Biochemist: The target is a TetR/AcrR family transcriptional regulator C-terminal domain-containing protein from Nocardiopsis alba.

Its sequence is: MTGPAPERSREQLTTAAIEPAALAGRAKEVHLRHPWLLDLPTEPAVGPRGMDYLERALRALEPTSLPEASRLEIIGLVNGLVTLFARTELQRRNTPDGPGRARTSHLDTTTEERHPLIAAALAASPGTEASQDTHVLFERMVRRVLTGLIELP

The starting minibinder is: PEDLPDNYKLARHRSYYSDGKYYEIYVYYNEDDEDDKLYKFKSNDGGILSKEEIKDLYDEFFEEVLNEL

The two are predicted to dock like this:
């Protein structure tokens, strides 16, 4: 029996997530330039560039040594994050009050007494200039998610 | 050939601005099979998008992602 499996170094886990997270960040940004895709079917017939993209994503996960089926699951999950965050960012850009302002408008009257954790979370998340940080924040979040998926297969 | 087949109703209409152009997309569903959907751009040639055209739009997206290195 091997000892605790963990012990890919934290450096290995962090390094393995870098390229896949960068690819996801690029995909999110390209979605912002092709916003109509978010209203089309999510499972279209795959063309040659889609096949190239999938091959590139599988290659980016090669340092993880995960089985191909696990890499496909991770790619599917990451694609879901990409589209969710692209859709959310587009919705914020179309809001009359601008990015980052819309999330608290319905929570101000009853939240502290019945929903103290929501109130605390909103107080801890000041309305920052989301447009400045969205690329960096998304890539960091994807790296953190990927690190967990790789560590806990 | 842009005529909507019988039994399709509008499910969603969205507008987008990209590259100095204004795009609208319409999503229709078949009343007899809600999973059967059709998609139409209202831009220059605003017809119902074929499966091949949707694939090509995704290929343009993937091409751009792959070329941004």
């Amino acid at each position: 029996m091997t000892g605790p499996a963990p012990e890919r170094s934290r450096e290995q886990l962090t390094t393995a997530a870098i390229e896949p997270a960068a690819l996801a960040g690029r995909a999110k940004e390209v979605h912002l330039r092709h916003p109509w895709l978010l209203d089309l079917p999510t499972e279209p017939a795959v063309g040659p560039r889609g096949m190239d993209y999938l091959e590139r994503a599988l290659r980016a996960l090669e340092p993880t040594s995960l089985p191909e089926a696990s890499r496909l699951e991770i790619i599917g999950l990451v694609n879901g994050l990409v589209t969710l965050f692209a859709r959310t960012e587009l919705q914020r850009r179309n809001t009359p009050d601008g990015p980052g302002r819309a999330r608290t408008s319905h929570l101000d009257t009853t939240t502290e007494e019945r929903h103290p954790l929501i109130a605390a979370a909103l107080a801890a998340s000041p309305g920052t200039e989301a447009s400045q940080d969205t690329h960096v924040l998304f890539e960091r979040m994807v790296r953190r998610v990927l690190t967990g998926l790789i560590e806990l297969p | 050939p842009e005529d909507l087949p019988d039994n399709y109703k509008l499910a969603r209409h969205r507008s987008y601005y990209s590259d100095g152009k204004y795009y609208e997309i319409y999503v229709y569903y078949n009343e007899d099979d809600e999973d059967d959907k059709l998609y139409k751009f209202k831009s220059n040639d605003g017809g119902i998008l074929s499966k091949e055209e949707i694939k090509d739009l995704y290929d343009e997206f993937f091409e751009e992602v792959l070329n941004e290195l």

Structural biologist: All structures and binding effects here are predictions, so experiments might show something different.

Biochemist: What does Phe62Tyr do in the binder's helix?

Structural biologist: It is predicted to be neutral. Either ring rests against target Arg49, Gly50 and Tyr53, and the added hydroxyl finds no hydrogen-bond partner on the target. The starting design remains the incumbent, our best so far.

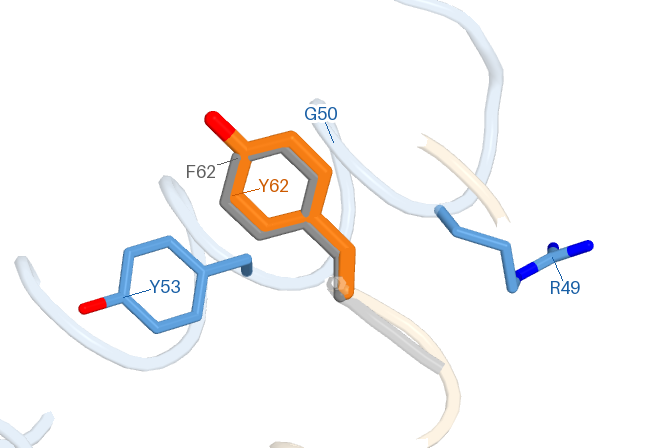
Phe62Tyr beside target Arg49, Gly50 and Tyr53, with the old side chain gray, the new one orange and target residues blue. Only one of the repeated predictions is pictured each time, with dashes for its possible hydrogen bonds; the text follows the consensus of the predictions, so the two can differ.

Biochemist: And reversing a charge on that helix with Glu64Arg?

Structural biologist: The prediction is again neutral, so Glu64 stays. Arginine gives up a salt bridge to target Arg33 and a hydrogen bond to His34, but lies against Val30 and His34. Those polar bonds may contribute little, or packing may compensate.

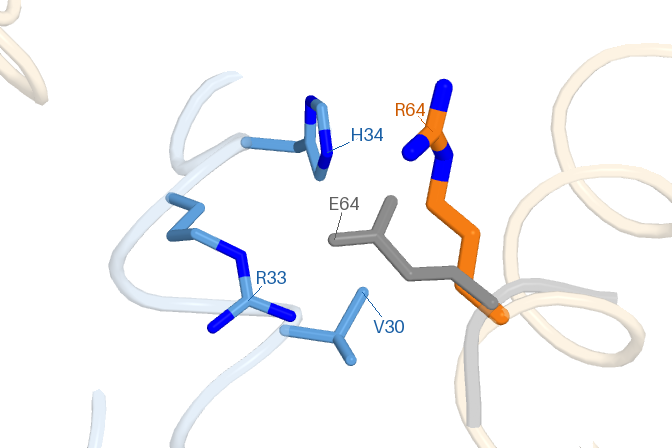
Glu64Arg with target Val30, Arg33 and His34.

Biochemist: What about Ile54Asp with Phe61Ile, both helical?

Structural biologist: This mutant is predicted to be strongly deleterious. In the incumbent, Ile54 touches target Pro41, while Phe61 fits among target Ala27, Val30, His31 and Leu37. The mutant cannot be placed reliably, so lost hydrophobic packing is only a plausible explanation.

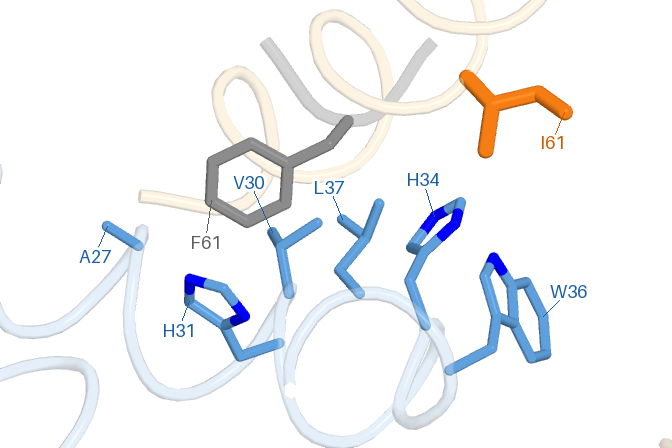
Phe61Ile overlaid on the incumbent's pose, near target Ala27, Val30, His31 and Leu37.

Biochemist: How do Lys55Phe and Val65Asn fare on the same helix?

Structural biologist: Together they are predicted to be strongly deleterious, and the binding geometry becomes uncertain. Lys55 normally follows the target's Ala45 to Gly47 loop, and Val65 meets target Ala27, Val30 and Tyr53. Polar asparagine may suit that nonpolar patch poorly, though either mutation could be responsible.

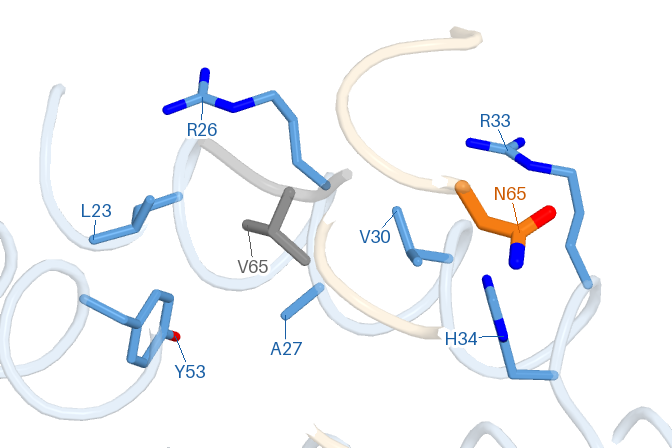
Val65Asn overlaid on the incumbent's pose, near target Ala27, Val30 and Tyr53.

Biochemist: And Phe61Leu with Glu68Gln in the binder's tail?

Structural biologist: The pair is predicted to be deleterious. Leu61 keeps target Val30 and Leu37 but exchanges Ala27 and His31 for His34 and Trp36. Gln68 touches target Arg26 in place of the salt bridge to Arg33. Losing either the ring or the charge could matter.

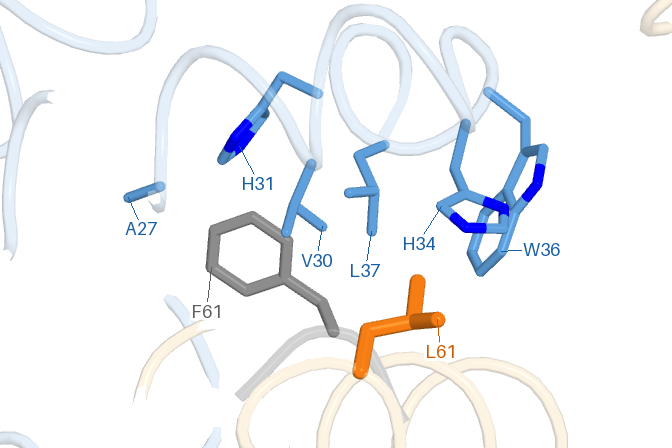
Phe61Leu among target Ala27, Val30, His31, His34, Trp36 and Leu37.

Biochemist: What happens with Phe61Met and Phe62Leu?

Structural biologist: A deleterious effect is predicted. Met61 reaches only target Val30 and His34, while Leu62 retains target Arg49 but loses Gly50 and Tyr53. These aliphatic side chains seem to cover the surface less fully than the rings do.

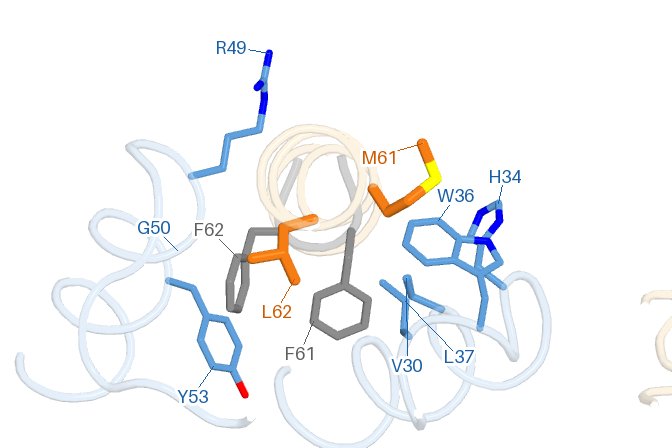
Phe61Met and Phe62Leu with target Val30, His34, Arg49 and Tyr53.

Biochemist: How about Ile25Arg in the binder's second strand, with Asp59Ala in its helix?

Structural biologist: That is predicted to be strongly deleterious. Arg25 forms a salt bridge to target Asp39, but binder Arg12 loses its own. Alanine cannot make the hydrogen bonds from Asp59 to the backbone of target Arg49 and Gly50. The mutant probably sacrifices an anchor merely to swap salt bridges.

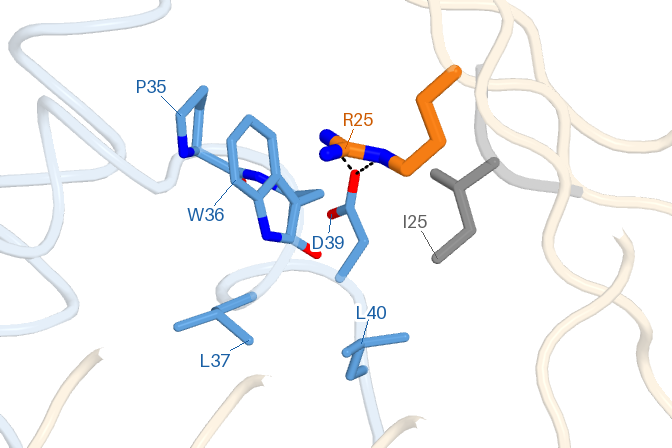
Ile25Arg near target Trp36, Asp39 and Leu40.

Biochemist: What does Phe61Tyr with Phe62Gly give?

Structural biologist: It is predicted to be strongly deleterious, with no dependable bound structure. Glycine removes the ring lying against target Arg49, Gly50 and Tyr53 and tends to destabilize helices, but this pair alone cannot separate the mutations.

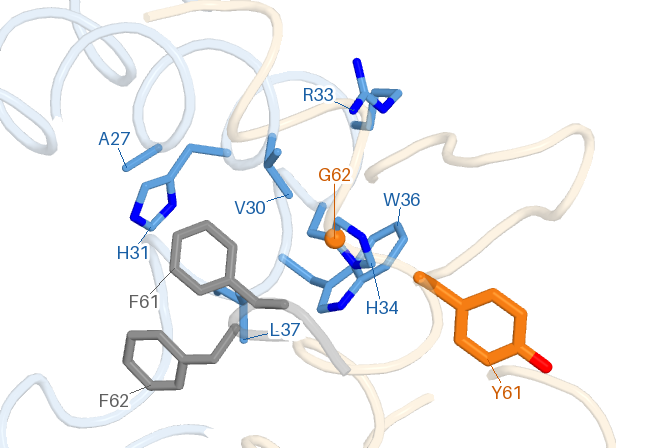
Phe61Tyr and Phe62Gly overlaid on the incumbent's pose, near target Ala27, Val30, His31 and Leu37.

Biochemist: And Phe61Tyr alone?

Structural biologist: It is predicted to be beneficial and becomes the incumbent. Tyrosine preserves the ring's contacts with target Ala27, Val30, His31 and Leu37 and adds a hydrogen bond to the Ala27 backbone, which plausibly explains the gain. That points to Gly62 as the previous mutant's problem.

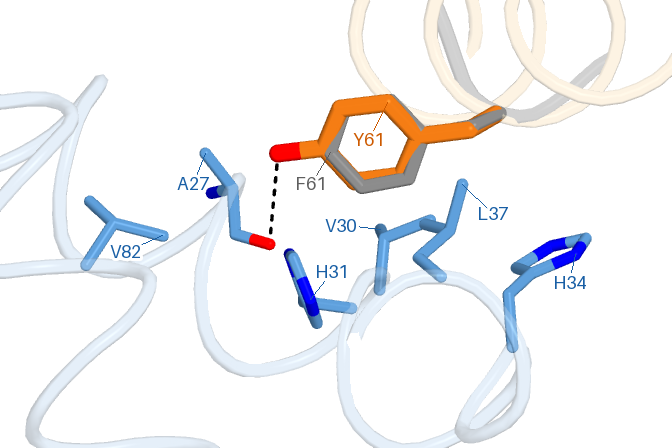
Phe61Tyr among target Ala27, Val30, His31 and Leu37.

Biochemist: From there, what about Asp59Ser and Leu66Tyr in the helix?

Structural biologist: They are predicted to be strongly deleterious, leaving the binder's placement unclear. Serine may be too short to replace aspartate at the backbone of target Arg49 and Gly50. Tyrosine may be too bulky where leucine nestles against target Asp52, Tyr53 and Arg56.

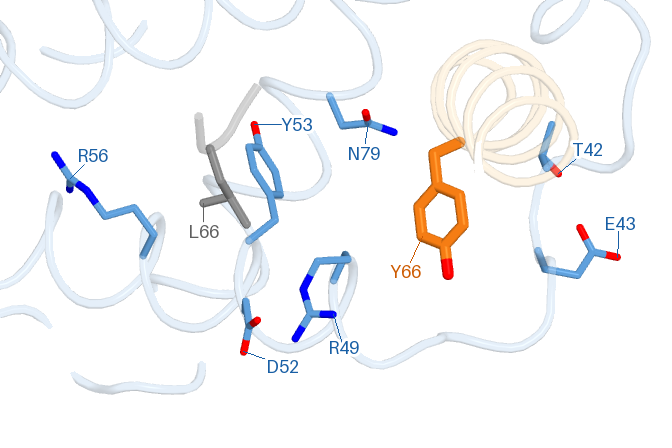
Leu66Tyr overlaid on the incumbent's pose, near target Asp52, Tyr53 and Arg56.

Biochemist: How do the helix neighbors Tyr58Trp and Asp59Glu fare?

Structural biologist: The combination is predicted to be beneficial, and both carry forward. Trp58 keeps the contact with target Leu37 and the hydrogen bond to the Pro41 backbone, while its larger ring trades Leu40 and Pro44 for His31 and Thr42. Glu59 retains the backbone bonds to target Arg49 and Gly50 and adds one to Gly47. Either change could account for the gain.

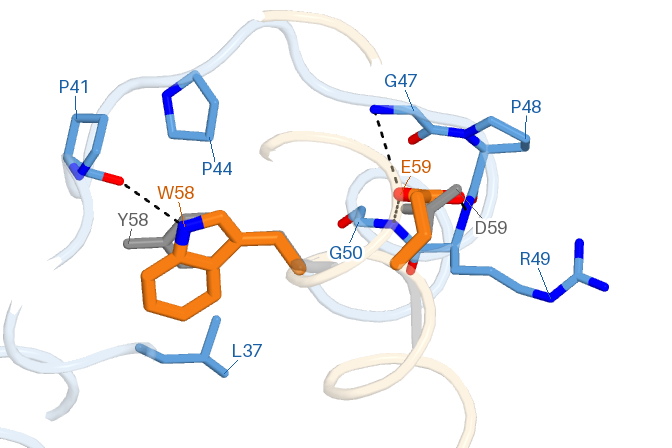
Tyr58Trp and Asp59Glu with target Leu37, Pro41, Gly47, Arg49 and Gly50.

Biochemist: And Ser18Gly in the first strand, with Leu57Ile in the helix?

Structural biologist: This mutant is predicted to be deleterious. Ser18 sits against target Pro35, which glycine only grazes. Ile57 presses on target Leu40, which leucine only brushed. Glycine may loosen the strand, or beta-branched isoleucine may strain the helix.

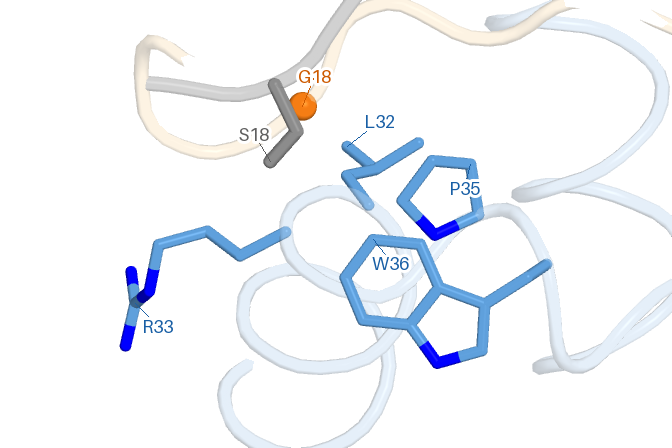
Ser18Gly near target Leu32, Arg33 and Pro35.

Biochemist: What about Phe41Leu in the third strand, with Val65Lys?

Structural biologist: The predicted effect is deleterious. Leu41 still meets target Trp36, and Lys65 still meets target Ala27, Val30 and Tyr53. However, binder Tyr61 loses its hydrogen bond to target Ala27. A long, charged lysine might disturb that shared patch, though the smaller Leu41 could also contribute.

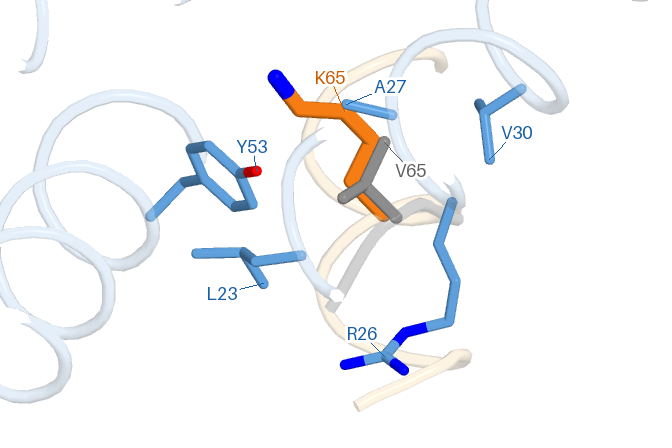
Val65Lys beside target Ala27, Val30 and Tyr53.

Biochemist: What does Tyr23Gln in the second strand do alongside Glu59Asp?

Structural biologist: The pair is predicted to be neutral, so the incumbent stands. Glutamine touches target Trp36 as tyrosine did, suggesting that a ring is dispensable there. Asp59 loses the backbone bond to target Gly47 but holds those to Arg49 and Gly50.

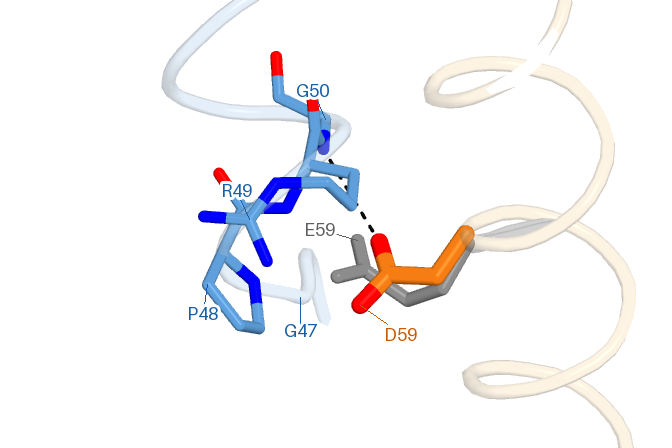
Glu59Asp beside target Gly47, Pro48, Arg49 and Gly50.

Biochemist: And Glu59Asp alone?

Structural biologist: It too is predicted to be neutral, and Glu59 stays. Either carboxylate reaches the backbone of target Arg49 and Gly50, so glutamate's extra bond to Gly47 appears unimportant. Because this mutant keeps Trp58 while restoring aspartate, tryptophan probably supplies the earlier gain.

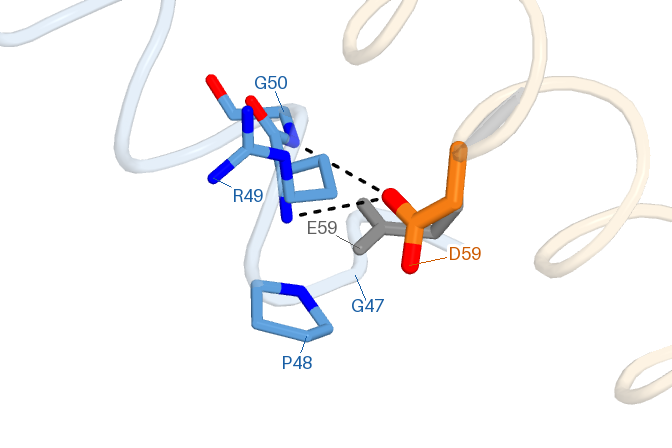
Glu59Asp with the target stretch from Gly47 to Gly50.

Biochemist: How does Leu57Val fare?

Structural biologist: It is predicted to be deleterious. Leucine only skims target Trp36, Leu37 and Leu40, whereas valine settles against Leu40, so the direct contacts do not explain the loss. Valine and isoleucine are both beta-branched and favor helices less than leucine does, which could account for both mutants at this position.

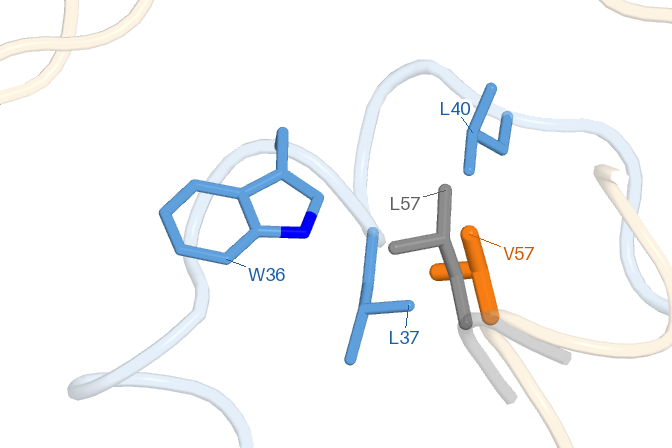
Leu57Val near target Trp36, Leu37 and Leu40.

Biochemist: What about Ile25Val with Glu59Asp?

Structural biologist: This mutant is predicted to be beneficial and takes over as incumbent. Val25 keeps target Asp39 and exchanges Leu40 for Trp36, while binder Leu49 picks up target Leu40. Asp59 again bonds to the backbone of target Arg49 and Gly50. Since Glu59Asp alone is neutral, valine probably makes the difference, perhaps because its smaller size lets the sheet fit more closely.

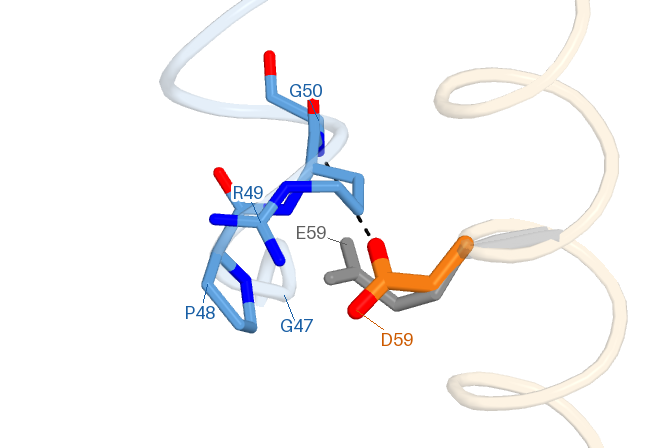
Glu59Asp alongside target Gly47, Pro48, Arg49 and Gly50.

Biochemist: And Leu66Phe, near the helix's end?

Structural biologist: It is predicted to be deleterious. Leucine's contacts with target Asp52, Tyr53 and Arg56 disappear, and the ring only grazes Arg49. Binder Asp59 also loses its hydrogen bonds to the target backbone. An aromatic group here may displace the helix, which would also fit the Leu66Tyr mutant.

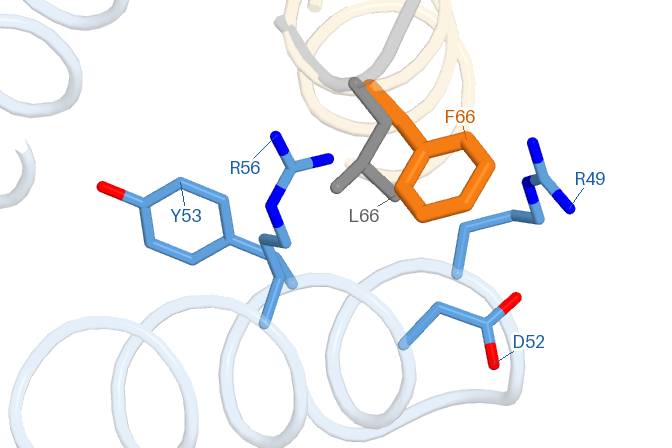
Leu66Phe with target Arg49, Asp52, Tyr53 and Arg56.

Biochemist: What do Tyr39Phe and Phe41Leu do in the binder's third strand?

Structural biologist: They are predicted to be strongly deleterious. Phe39 still lies against target Leu40 and Pro41, and Leu41 against target Trp36, so the contacts leave the drop unexplained. Both mutants containing Phe41Leu fare poorly, but neither isolates it.

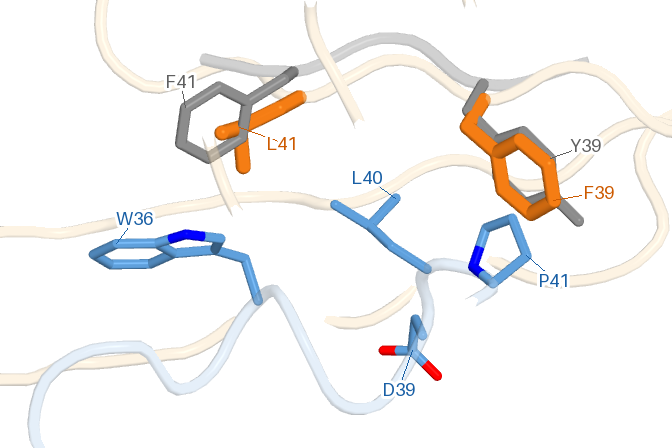
Tyr39Phe and Phe41Leu near target Trp36, Leu40 and Pro41.

Biochemist: Which design comes out best overall?

Structural biologist: The one carrying Ile25Val, Tyr58Trp and Phe61Tyr, with position 59 back at aspartate. It is predicted to be far better than the start.

Its sequence is: PEDLPDNYKLARHRSYYSDGKYYEVYVYYNEDDEDDKLYKFKSNDGGILSKEEIKDLWDEYFEEVLNEL

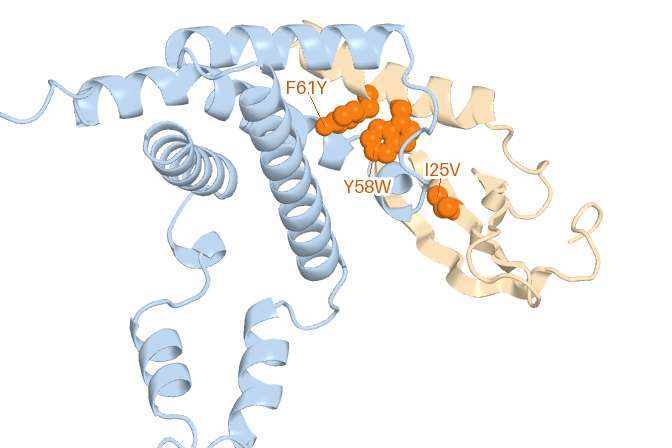
The final complex, with the target pale blue, the binder pale orange and side chains that differ from the start as orange spheres.

Biochemist: So what does this target want from a binder?

Structural biologist: The predictions favor a helix with an aromatic face: Trp58 against target Leu37 and Thr42, Tyr61 bonding to the target's Ala27 backbone, and phenylalanine or tyrosine at 62 against target Arg49, Gly50 and Tyr53. Binder position 59 suits either acidic residue, hydrogen-bonded to the backbone of target Arg49 and Gly50. Binder Val65 and Leu66 supply compact hydrophobic packing around target Tyr53.

In the binder's sheet, they favor a small valine at 25 beside target Trp36 and Asp39, with Tyr39, Phe41 and the Arg12 salt bridge retained. They disfavor beta-branching at 57 and aromatic bulk at 66. On the less certain evidence of paired mutations, they also argue against removing the rings at 41, 61 or 62, losing the carboxylate at 59, or placing glycine at 18 or a polar residue at 65.